Reading a nanobody interface against a DUF721 protein

The target is a DUF721 domain-containing protein from Actinomycetota, possibly one domain of a longer chain. The site spans a helix, a set of strands and nearby loops, and mixes hydrophobic with charged side chains.

Target sequence: MNREPEKINPNNNSLGINFKNSKKIENYITNSHYKWAEDVVAGPVLGDTLVVYVDNSRVKKIVQLDEQNLLINIEKNTKISLKNIDIQISNLKQ

Starting nanobody: QVQLQESGGGLVQAGGSLRLSCAASGSTLRFYYAGWYRQAPGKQREFVAISLGEYTEYAGSVKGRFTISRDNAKNTVYLQMNSLEPEDTAVYYCNVDRRGKEYWGQGTQVTVSA

All structures and binding effects here are computed, with nothing measured. Numbering runs sequentially along each chain, without an antibody scheme. Mutations are always in the nanobody, and each step is compared with the parent sequence, meaning the best design so far.

Step 1 combines p.Arg30Ser, p.Arg98Trp and p.Arg99Ile. On the target, Arg30 hydrogen bonds to the Asn91 and Gln94 backbone, Arg98 pairs with Glu26, and Arg99 lies against Glu26 and Thr30. The variant scores far below the parent sequence. No reliable pose emerges, perhaps because so much polar anchoring disappears at once.

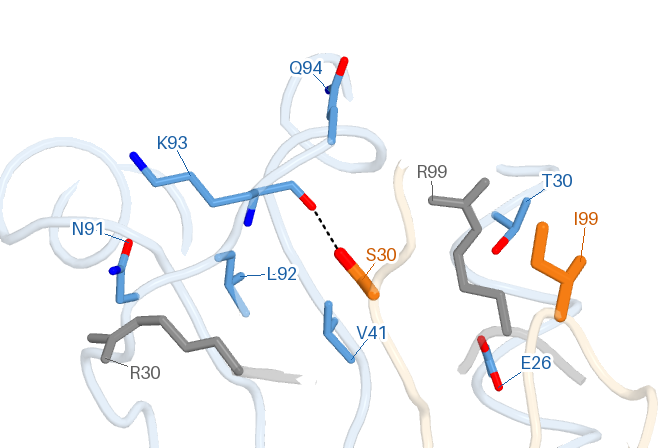
p.Arg99Ile and p.Arg30Ser near target Glu26, Thr30 and Gln94, with old side chains gray, new ones orange and target residues blue. Each close-up shows one of several predicted models, with close polar atoms joined by dashes; the text counts only contacts that most of the models share.

Step 2 makes p.Phe31Pro and p.Tyr55Phe. Phe31 contacts target Val41, Tyr53 and Leu92, while Tyr55 covers target Pro44, Leu46, Val51 and Tyr53 and hydrogen bonds to Gln88. This scores far below the parent, without a dependable pose. Losing the ring, constraining the loop or removing the hydroxyl could each contribute.

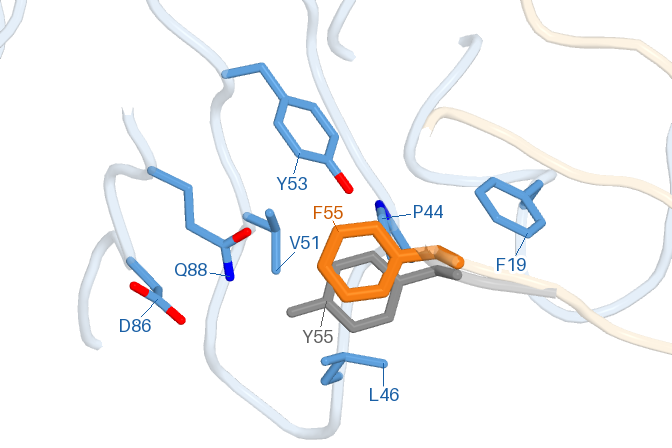
p.Tyr55Phe, overlaid on the earlier pose, near target Pro44, Leu46 and Gln88.

Step 3 brings p.Tyr33Arg, p.Ile50Pro and p.Tyr55Leu. Besides Tyr55's strand contacts, this involves Tyr33 and Ile50, which both touch target Phe19. The result scores far below the parent and cannot be placed confidently. Proline may disrupt the nanobody's strand, though its effect is not isolated.

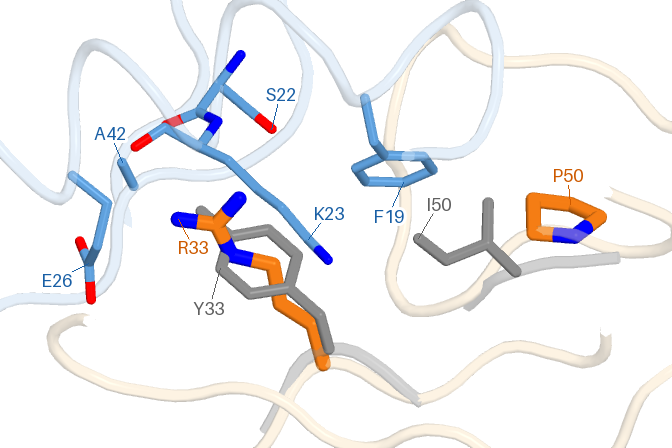
p.Tyr33Arg and p.Ile50Pro, overlaid on the earlier pose, near target Phe19 and Lys23.

Step 4 joins p.Tyr33Arg to p.Arg99Ser and p.Glu102Phe. Tyr33 touches target Phe19, Ser22 and Lys23, Arg99 meets the helix, and Glu102 has no steady partner. It scores below the parent. In a shifted pose, Arg33 pairs with target Glu26, Ser99 hydrogen bonds to Glu26 and Thr30, and Phe102 reaches Glu4. These gains apparently fail to repay the lost packing.

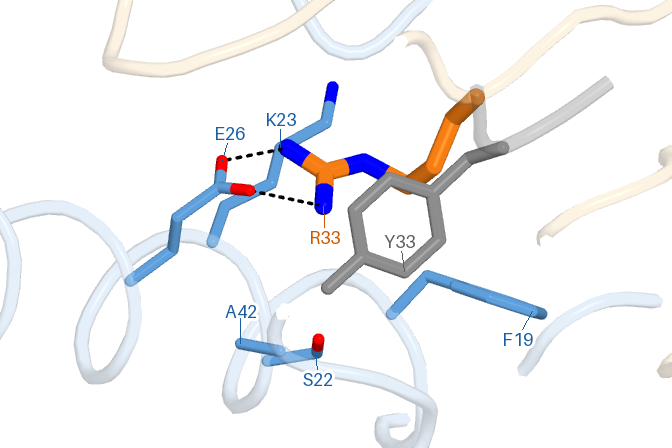
p.Tyr33Arg among target Phe19, Ser22, Lys23 and Glu26.

Step 5 introduces p.Ala34Val, p.Gly53Val and p.Lys101Arg. Of the old residues, only Gly53 even grazes the target, at Tyr53. The trio scores above the parent and is carried forward. The pose moves, and Val53 packs against target Tyr53 and Leu92. Covering that hydrophobic surface is a plausible reason, although the other two mutations, still out of contact, could help indirectly.

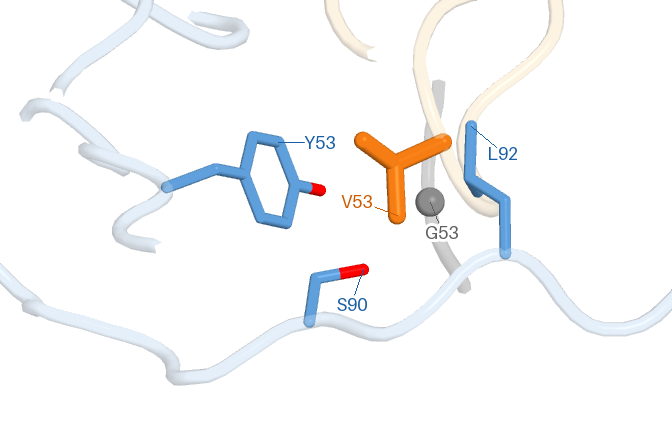
p.Gly53Val beside target Tyr53, Ser90 and Leu92.

Step 6 pairs p.Arg30Pro with p.Leu52Phe. Arg30 now bonds to target Asp55 and the Ser90 backbone, and Leu52 touches target Phe19, Val41 and Tyr53. The pair scores below the parent. In the altered pose, Phe52 meets target Phe19, Gly43 and Pro44, but Pro30 holds nothing, suggesting a lost polar anchor.

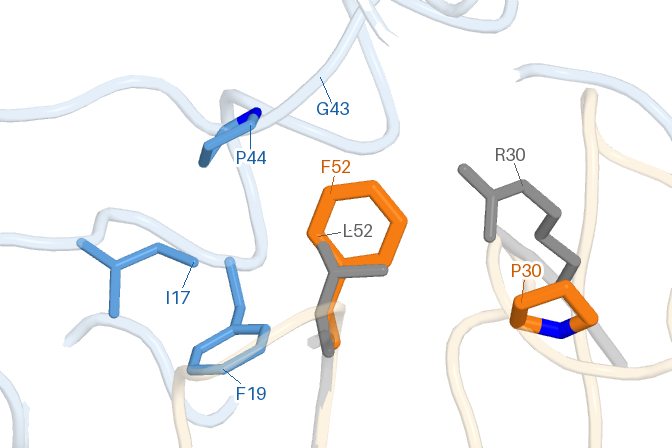
p.Leu52Phe and p.Arg30Pro, with the old binder overlaid on the new pose, near target Phe19, Gly43 and Pro44.

Step 7 takes p.Leu52Phe, at that same hydrophobic contact, with p.Gly100Asp, where glycine has no steady partner. This scores above the parent, and both are kept. The binder resettles with Phe52 on target Gly43, Pro44 and Tyr53, and Arg30 bonding to Ser90 and Asn91. A flat ring probably suits the surface that glycine leaves open. Asp100 makes no lasting contact but may contribute. The contrast with step 6 casts suspicion on Pro30.

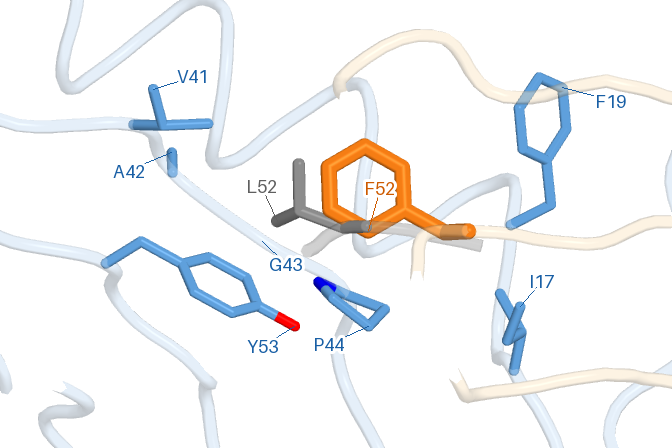
p.Leu52Phe near target Gly43, Pro44 and Tyr53.

Step 8 applies p.Tyr33Phe and p.Phe52Asn. Tyr33 rests on target Phe19, Lys23 and Pro44, and Phe52 shares Pro44. Together they score far below the parent. After a shift, Phe33 still packs against the helix, whereas Asn52 only brushes target Pro44. A small polar amide seems a poor cover for this patch.

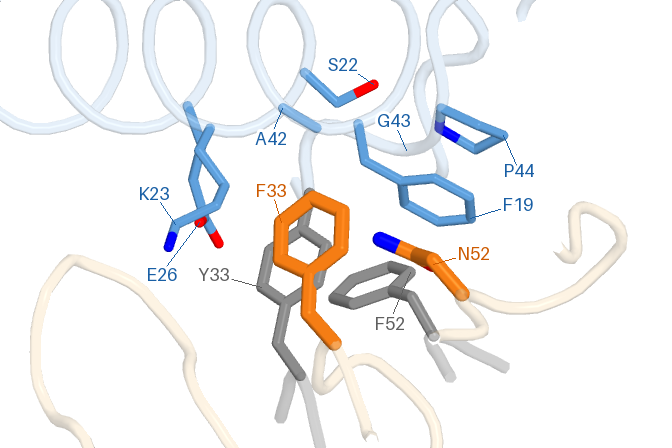
p.Tyr33Phe and p.Phe52Asn near target Phe19, Lys23 and Pro44.

Step 9 changes three aromatics with p.Phe31Leu, p.Tyr33Trp and p.Tyr55His. They touch, respectively, the target's Val41 and Tyr53 patch, its helix, and its Leu46 and Gln88 region. The design scores below the parent. Trp33 reaches target Ile17, but Leu31 loses Tyr53 and His55 loses Val51 and Gln88, possibly because both are shorter.

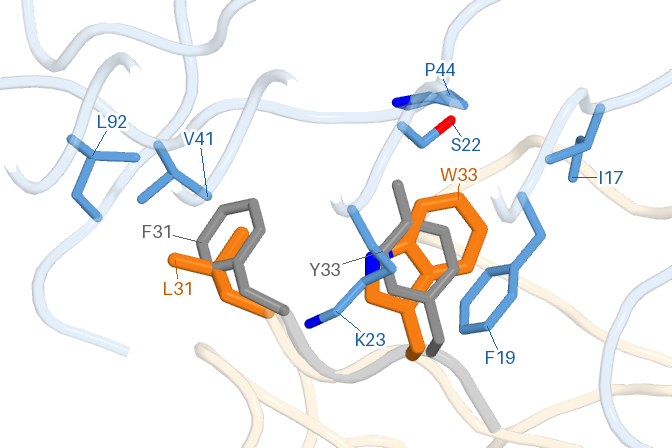
p.Tyr33Trp and p.Phe31Leu near target Phe19, Val41 and Leu92.

Step 10 tests p.Phe52Met and p.Arg99Thr. Phe52 spans target Gly43, Pro44 and Tyr53, while Arg99 packs against Glu26 and uses its backbone to bond with Lys23 and Glu26. It scores below the parent. The pose shifts and Thr99 retains those bonds, but Met52 keeps only target Gly43, pointing to the missing ring.

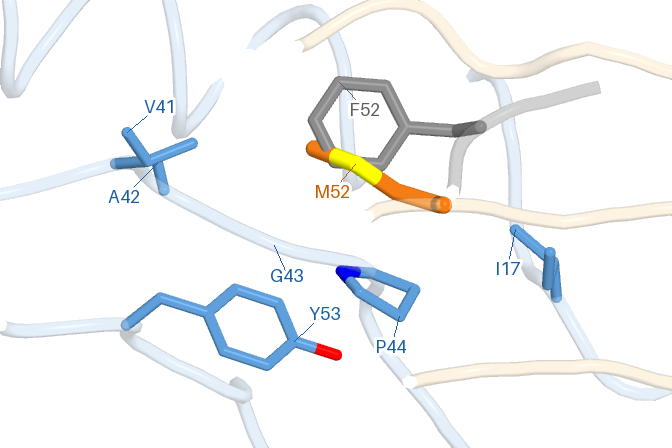
p.Phe52Met near target Gly43, Pro44 and Tyr53.

Step 11 uses p.Thr56Val and p.Arg99Ile. Thr56 skims target Gly16 and Ile17, and Arg99 holds the helix through its backbone. This lands far below the parent. Val56 hardly touches the target, and Ile99 packs against target Glu26 and Thr30 in a changed pose without the backbone bonds. Their loss may be the cost.

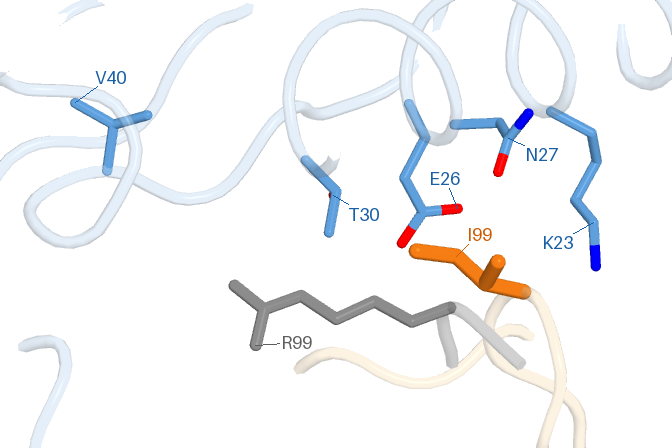
p.Arg99Ile beside target Lys23, Glu26 and Thr30.

Step 12 comprises p.Thr28Met, p.Tyr55Leu and p.Tyr58Phe. Thr28 grazes target Gln94, Tyr55 lies between target Ile17 and the strands, and Tyr58 has no steady contact. It scores about level with the parent, which stays. The binder repositions, placing Leu55 against target Asn18, Phe19, Pro44 and Leu46, while Met28 only brushes Lys93. Fresh packing may offset the lost Gln88 bond.

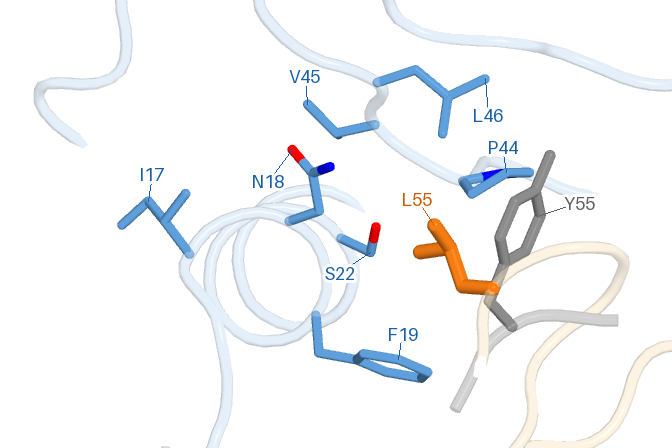
p.Tyr55Leu near target Asn18, Phe19, Pro44 and Leu46.

Step 13 makes p.Thr28Asn and p.Arg99Gly, replacing a faint contact with target Gln94 and a side chain lying on target Glu26. The pair scores above the parent and replaces it. Asn28 packs against Gln94, and Gly99 preserves both backbone bonds to the helix. The arginine side chain appears dispensable, and glycine may ease the loop's fit, though either mutation could explain the gain.

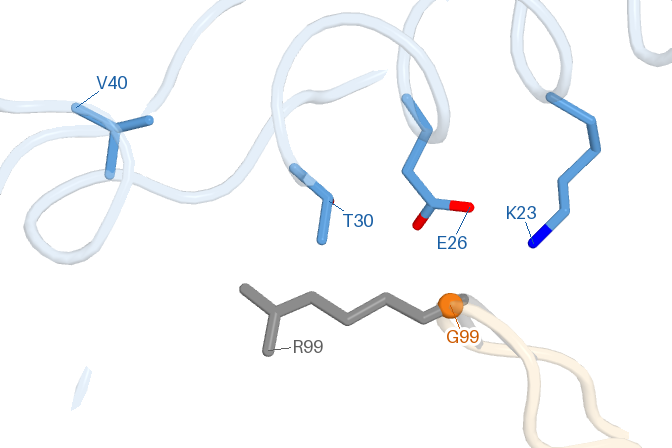
p.Arg99Gly beside target Lys23 and Glu26.

Step 14 combines p.Ala59Gln, at a position without steady contact, and p.Gly99Gln, where the backbone bonds to target Lys23 and Glu26. The variant scores far below the parent. Gln59 finds no partner, and Gln99 packs against Glu26 but bonds only to Lys23. The added side chain may force the accompanying shift in pose.

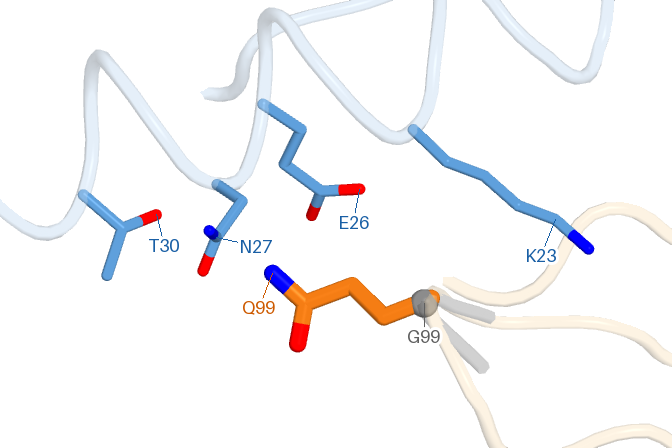
p.Gly99Gln, with the old binder overlaid on the new pose, near target Lys23 and Glu26.

Step 15 restores two starting residues through p.Asn28Thr and p.Phe52Leu. Asn28 touches target Gln94, and Phe52 covers target Gly43, Pro44 and Tyr53. The reversion scores far below the parent. Thr28 loses contact and Leu52 reaches only target Val41 and Gly43. The pose moves and Phe31 leaves target Tyr53, suggesting that these contacts support one another.

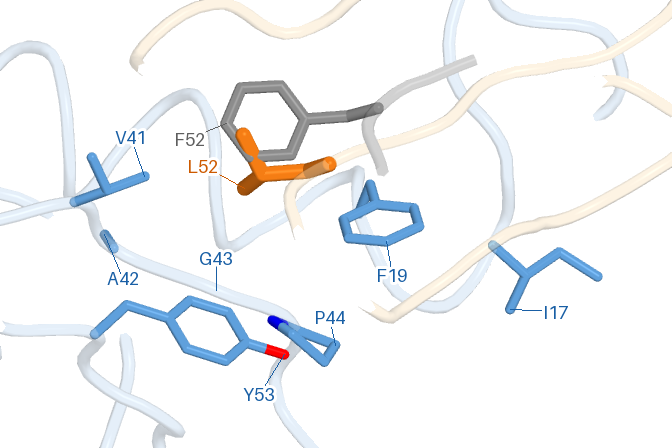
p.Phe52Leu near target Val41, Gly43, Pro44 and Tyr53.

Step 16 brings p.Tyr55Glu and p.Glu57Gly. Tyr55 contacts target Ile17, Pro44, Leu46, Val51 and Gln88, and Glu57 lies against Gly16 and Ile17. This scores far below the parent, with no trustworthy pose. Placing a charge on a hydrophobic patch is probably costly, as may be losing the neighboring packing.

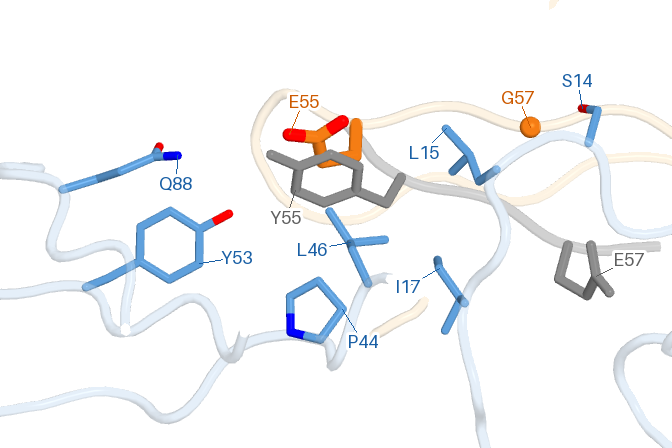
p.Tyr55Glu and p.Glu57Gly near target Ile17, Leu46 and Gln88.

The best design is the one from step 13, which scores far above the start and has a confidently predicted interface. It carries p.Thr28Asn, p.Ala34Val, p.Leu52Phe, p.Gly53Val, p.Arg99Gly, p.Gly100Asp and p.Lys101Arg.

Final nanobody: QVQLQESGGGLVQAGGSLRLSCAASGSNLRFYYVGWYRQAPGKQREFVAISFVEYTEYAGSVKGRFTISRDNAKNTVYLQMNSLEPEDTAVYYCNVDRGDREYWGQGTQVTVSA

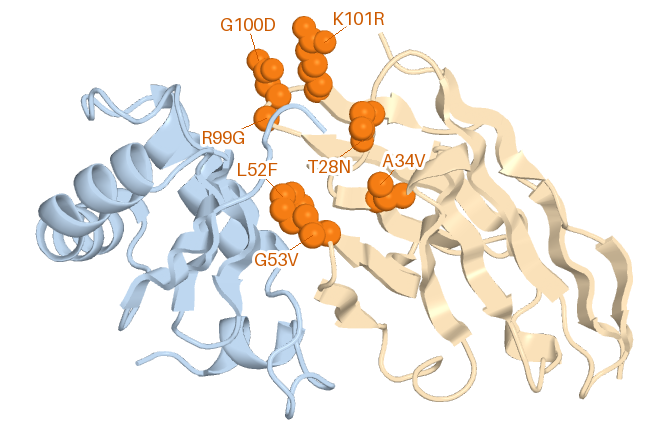
The final complex, with the target pale blue, the binder pale orange and side chains differing from the start as orange spheres.

The predictions favor broad hydrophobic coverage of this target. That means binder Phe31 and Val53 around target Tyr53 and Leu92, Phe52 over target Gly43 and Pro44, and Tyr33 and Ile50 against target Phe19. Binder position 55 suits a sizeable nonpolar surface facing target Leu46. Tyrosine there adds a bond to Gln88, although leucine is tolerated in one combination.

At the edges, the models favor binder Arg30 bonding to target Ser90 and Asn91, Asn28 against Gln94, Asp97 paired with Lys23, and Gly99 presenting its backbone to Lys23 and Glu26. They disfavor prolines at the contact positions tried, charge at 33 or 55, losing the ring at 52, and replacing Gly99 with a bulky residue. Because every mutation comes with companions, these single-position preferences remain inferences.